Reshaping the interface of a two-helix minibinder

The starting design was a 65-residue minibinder that laid two helices against a largely helical surface of its target, phosphatidylinositol mannoside acyltransferase from Actinomycetota. All structures and effects described here were computed, not measured in an experiment.

Target sequence: MTSAQVVDGFSEEGYERIAEALRAGNGAILALPHMGSWEWAAYWLVLHHEVPVGCVVEALEPPELFEWYRSFRTSIGIKVVGLGPSAGTEVLAMLRENRAVCLPSDRHVGGAGVEVEFFGEQTTLPAGLATLALRTGAPLLPIAVYDHPGGCHGVVRPAIPAERQGRFRDDVARVTQHLAGEMEVLIARAPEQWHMLQPNWPSDQVIAGGPEPDAVPGADG

Starting design: SELKERARKIIREFIKDLEESIEEYKRELEEAEKSGDIKRARYVRTLIVKYKYVRRMFRELLRSL

On the binder's first helix, Leu3 and Ala7 rested on target Leu47, Ile10 and Ile11 met target Phe72, and Phe14 lay against target Trp68. The second helix ran from target Pro62 and Leu65, covered by binder Tyr51, to the target's aromatic cluster of Tyr43, Tyr69 and Phe72, which received binder Phe58. Around this hydrophobic center, binder Arg6 and Lys50 hydrogen-bonded to the target backbone at Ser75 and Glu61, respectively.

The first mutant, D17Y, outperformed the starting design in silico. On the first helix, the short, charged Asp17 had only grazed target Trp68, whereas tyrosine packed against it, probably because a broad ring suits the flat surface of tryptophan. Binder Phe14 and Leu61 also gained contacts with target Leu65 and Leu47, respectively. This mutant became the working design.

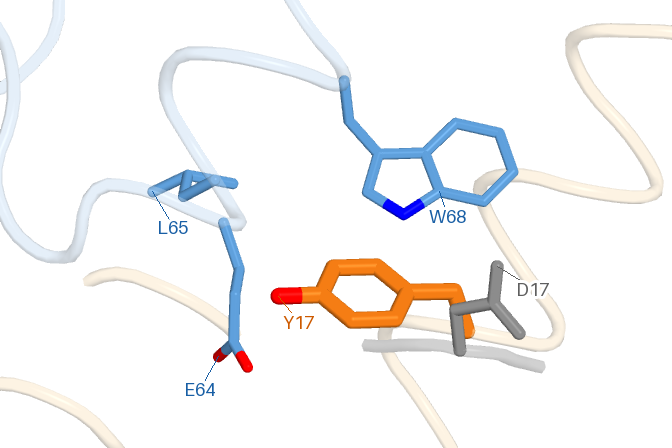
D17Y beside target Glu64, Leu65 and Trp68, with the old side chain gray, the new one orange and target residues blue. These views use one predicted model apiece and draw its polar contacts as dashes; the text counts only contacts that most of the models share.

With Y53L+L65F, the modelled interface deteriorated. On the second helix, Leu53 reached target Pro202, where tyrosine had merely brushed Ser37 and Trp40. At the binder's tail, Phe65 kept target Leu47 but lost His48. The binder shifted, and its Phe58 left target Trp40 and Tyr43, which may have outweighed the new contact. Neither mutation was kept.

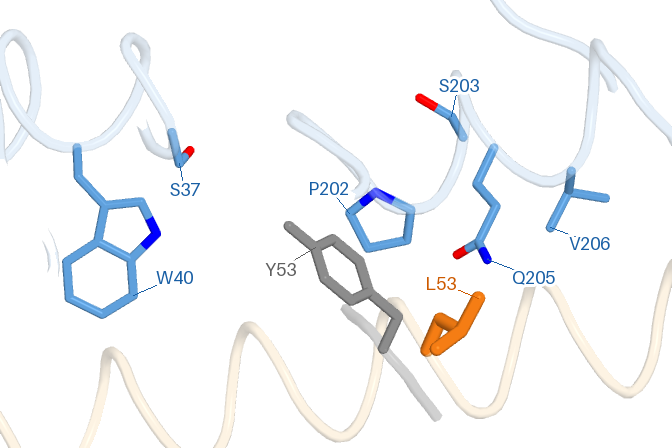
Y53L with target Ser37, Trp40 and Pro202.

F58Y underperformed the working design in silico and was dropped. Binder Phe58 had sat among target Trp40, Tyr43, Tyr69 and Phe72. Tyrosine hydrogen-bonded to target Tyr43 and reached Trp68, but lost Trp40 and Phe72 as the binder moved. Accommodating a hydroxyl in this cluster apparently cost more than the bond returned.

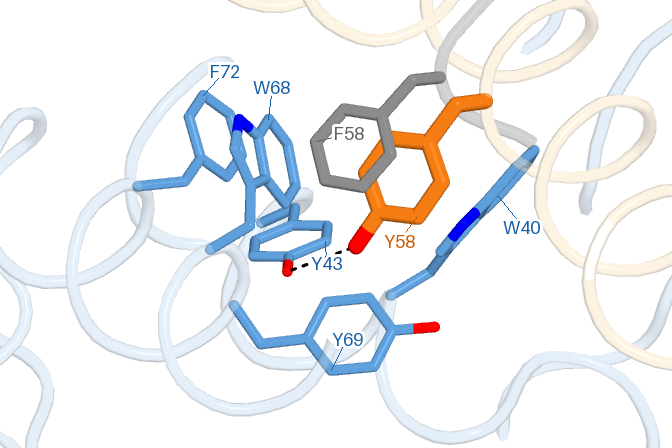
F58Y among target Trp40, Tyr43, Trp68, Tyr69 and Phe72.

At the same position, F58K made the modelled interface deteriorate. Lysine also hydrogen-bonded to target Tyr43, but packed only against Tyr69, and the displaced binder lost contacts with target Leu47. A flexible, charged chain was probably a poor substitute for a nonpolar ring here, and Phe58 stayed.

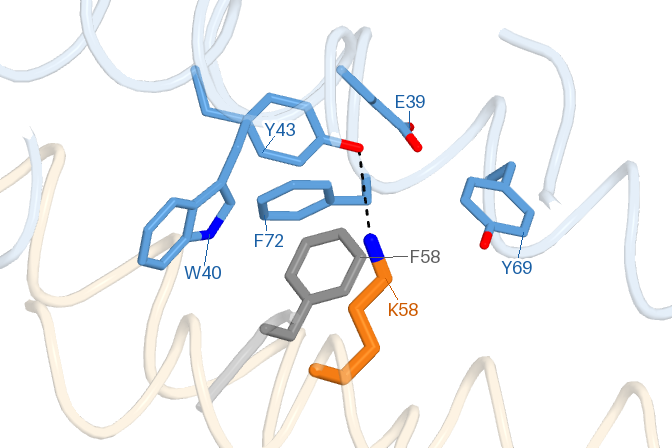
F58K among target Trp40, Tyr43, Tyr69 and Phe72.

E60L left the modelled interface about level. Near the end of the second helix, Glu60 had touched target loop residue Gly150, while leucine met Trp40 and Gly151. Binder Phe58 lost its own contact with target Trp40, so gain and loss may have cancelled. The working design was unchanged.

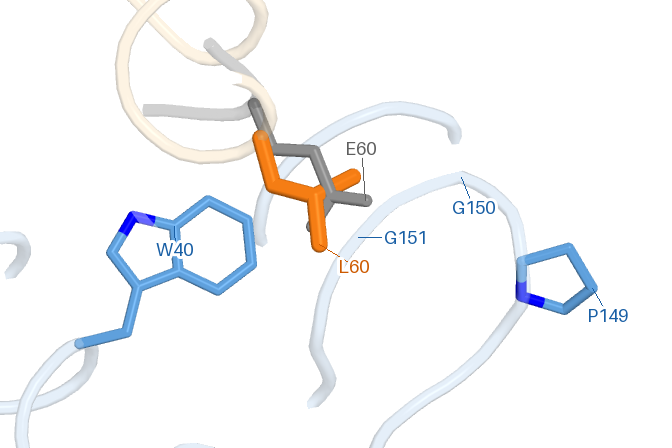
E60L near target Trp40, Gly150 and Gly151.

The triple mutant K4R+E13D+Y51E underperformed severely in silico and was discarded. Binder Lys4 had rested on target His48, Glu13 on target Trp68, and Tyr51 on target Pro62 and Leu65. The mutant could not be placed reliably, so its contacts were unknown. Putting a charge against the nonpolar proline and leucine was a plausible cause, though it was not tested alone.

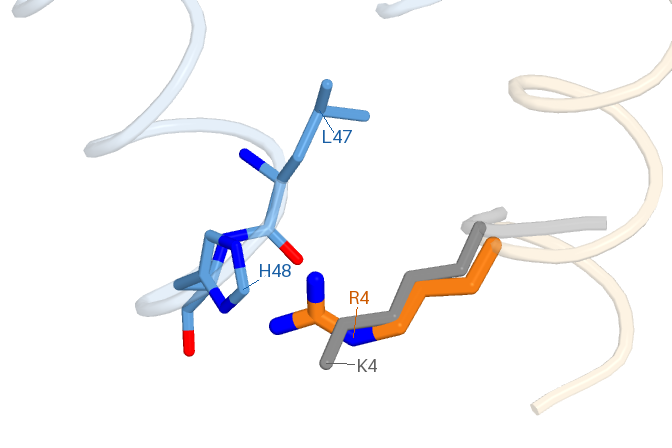
K4R, laid onto the working design's pose, beside target Leu47 and His48.

Under Y53I+L61V, the modelled interface deteriorated sharply, and the pair was set aside. Again no dependable binding position emerged. Binder Tyr53 had made little contact, whereas Leu61 had reached target Phe10, Tyr43, Leu47 and Phe72. Valine may have been too short for that space, and both new residues branch close to the backbone, which tends to destabilize helices.

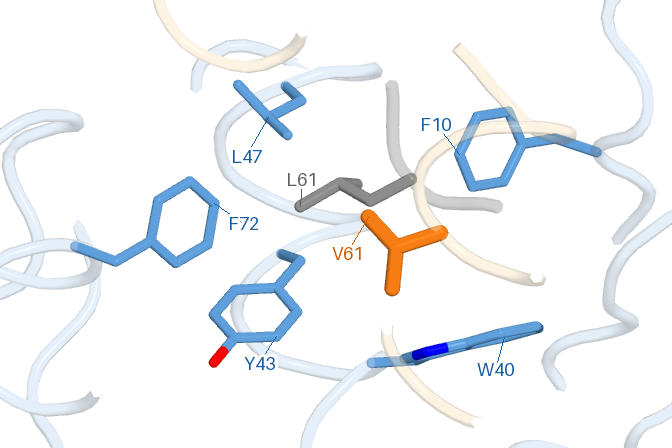
L61V with target Phe10, Tyr43, Leu47 and Phe72.

I10A+Y53R improved the modelled interface. Binder Ala10 still touched target Phe72 despite its smaller size, and Arg53 reached target Ala219, where tyrosine had only skimmed Ser37 and Trp40. As the binder resettled, its Phe14 gained target Tyr69 and Phe72, although some second-helix contacts lapsed. Trimming position 10 may have let the first helix sit closer, but the two effects could not be separated. Both mutations entered the working design.

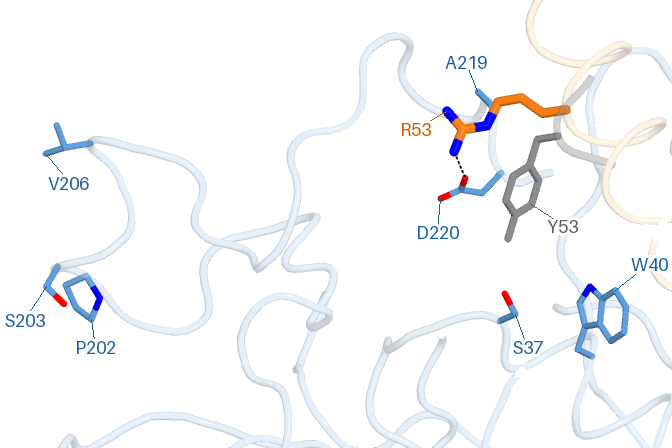
Y53R with target Ser37, Trp40, Ala219 and Asp220.

L3K underperformed by a wide margin in silico. At the start of the first helix, Leu3 had nestled against target Val46, Leu47 and Ile76, a patch that lysine hardly engaged. Binder Arg6 also lost its hydrogen bond to target Ser75. These aliphatic residues offer nothing to compensate a charge, which likely explained the result. Leu3 was retained.

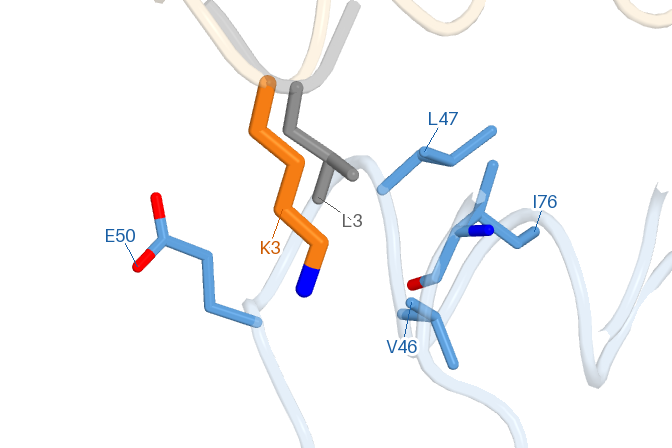
L3K beside target Val46, Leu47 and Ile76.

Y17I+E60W brought a large deterioration in the modelled interface and was not adopted. Binder Tyr17 had by now spanned target Glu64, Leu65 and Trp68, but isoleucine found no lasting partner. Trp60 lay on target Gly150 and Gly151 instead of Trp40. The binder shifted and shed other first-helix contacts. The missing ring at position 17 probably mattered, though the bulky tryptophan may have contributed.

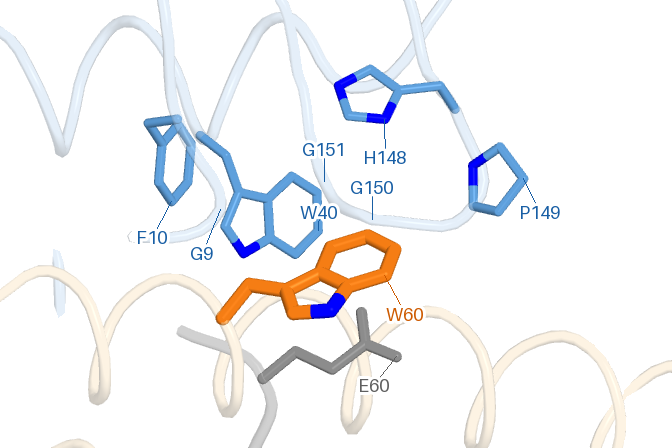
E60W near target Phe10, Trp40, Gly150 and Gly151.

In silico, E13S+Y17I+K50I greatly underperformed the working design, which stayed as it was. Binder Glu13 and Tyr17 had both leaned on target Trp68, and neither replacement held a contact. Ile50 touched target Pro202, but its side chain could not donate lysine's hydrogen bond to the target Glu61 backbone. Any of these losses could have been responsible.

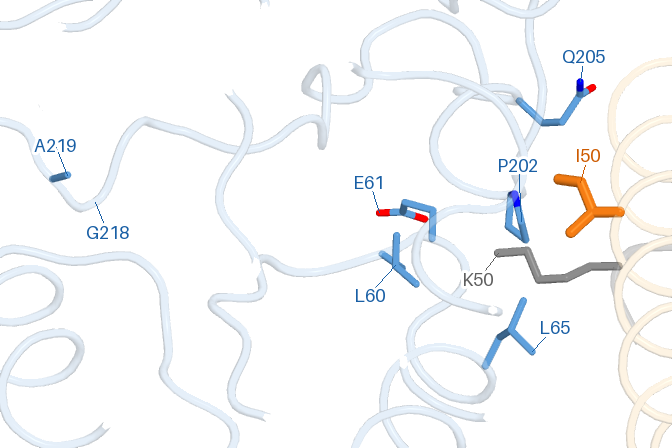
K50I with target Glu61, Leu65 and Pro202.

T46S made no appreciable difference to the modelled interface. Neither threonine nor serine at this second-helix position engaged the target consistently, so removing a methyl group presumably had little to disturb. The mutant was not taken forward.

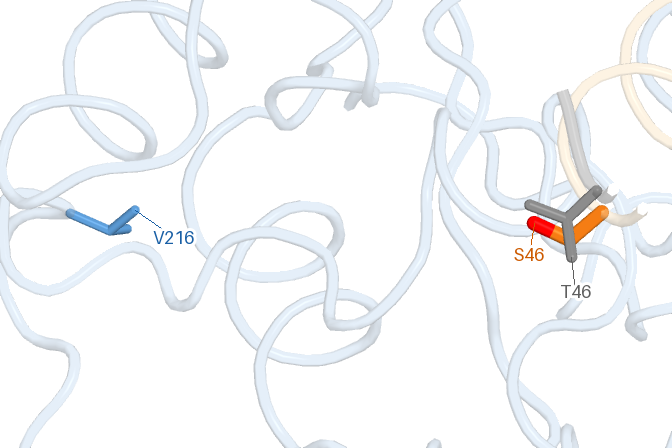
T46S with target Val216.

With T46S+V54A+E60L, the modelled interface improved. Binder Ser46 still had no stable partner, and Ala54 only grazed target Tyr69, against which valine had packed. Position 60 left target Trp40 for Phe10 and Gly150. The binder shifted, its Met57 gaining target Ser37 and its Leu61 trading target Phe72 for Leu47. T46S and E60L had each been neutral alone, the latter in an earlier background, so the smaller residue at 54 may have helped leucine reach a nonpolar partner. All three joined the working design.

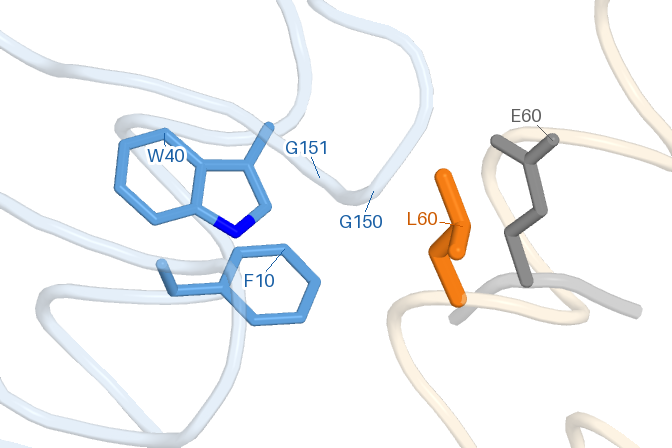
E60L beside target Phe10, Trp40 and Gly150.

K4V+Y51F+L61W underperformed heavily in silico and was rejected. Binder position 4 remained marginal, and Phe51 preserved tyrosine's contacts with target Pro62 and Leu65. Trp61 kept target Tyr43 and exchanged Leu47 for Trp40 and Phe72, while binder Phe14 lost target Tyr69 and Phe72. The large ring may have crowded the first helix, although no mutant isolated it.

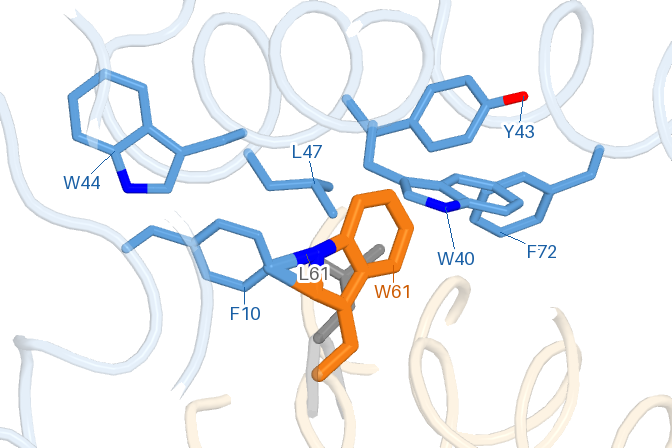
L61W among target Trp40, Tyr43, Leu47 and Phe72.

R42H performed about as well as the working design in silico and was not kept. Neither arginine nor histidine at this second-helix site made a persistent target contact, which suggested that its charge mattered little.

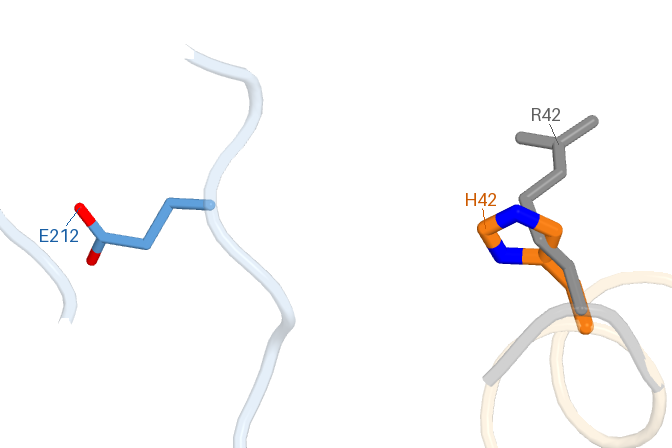
R42H with target Glu212.

Y17L+R53Y+A54D caused the modelled interface to deteriorate steeply. Binder Leu17 held target Trp68 but lost Glu64 and Leu65. Tyr53 hydrogen-bonded to target Ser37, replacing arginine's packing on target Trp201, and Asp54 pressed against target Trp40 and Tyr69, hydrogen-bonding to the latter. The binder moved, and its Lys50 lost the bond to target Glu61. The new bonds probably could not repay the lost contacts and the cost of a charge among aromatic rings. The mutations were discarded.

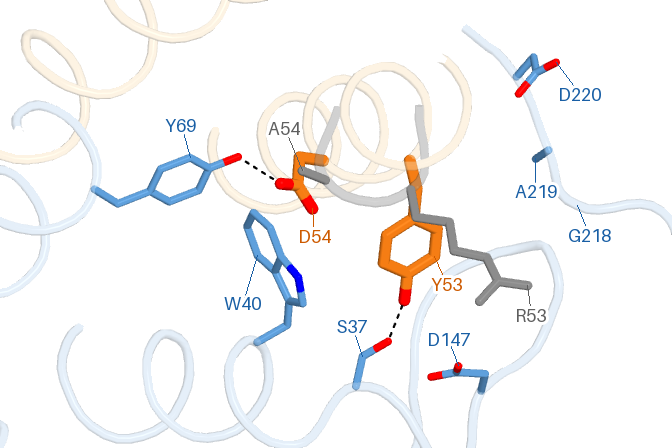
R53Y and A54D with target Ser37, Trp40 and Tyr69.

The best design overall carried I10A+D17Y+T46S+Y53R+V54A+E60L. It far outperformed the starting design in silico, and its interface was predicted with confidence.

Final design: SELKERARKAIREFIKYLEESIEEYKRELEEAEKSGDIKRARYVRSLIVKYKRARRMFRLLLRSL

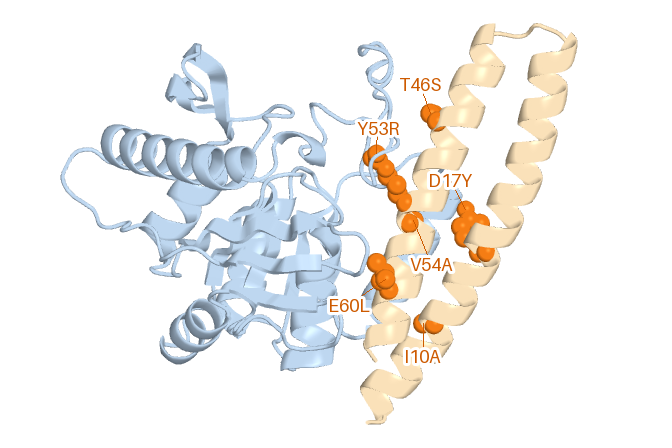
The whole final complex, with the target pale blue, the binder pale orange and side chains that differ from the start as orange spheres.

Against this target, the predictions favored aromatic side chains at the center: binder Phe14 and Tyr17 over target Leu65 and Trp68, and binder Phe58 among target Tyr43, Tyr69 and Phe72. They favored leucine at binder positions 3 and 61, both against target Leu47, and the best design kept Tyr51 on target Pro62, with Arg6 and Lys50 as hydrogen-bond donors to the target backbone. Alanine at binder positions 10 and 54, arginine at 53 and leucine at 60 were favored only as parts of combinations, while positions 42 and 46 tolerated the changes tried.

The predictions most clearly disfavored lysine at binder position 3 and a hydroxyl or charge at 58, even when it added a hydrogen bond. On the less certain evidence of combined mutations, they also argued against an aliphatic residue at 17, an acidic one at 51 or 54, and a smaller or much larger replacement for Leu61.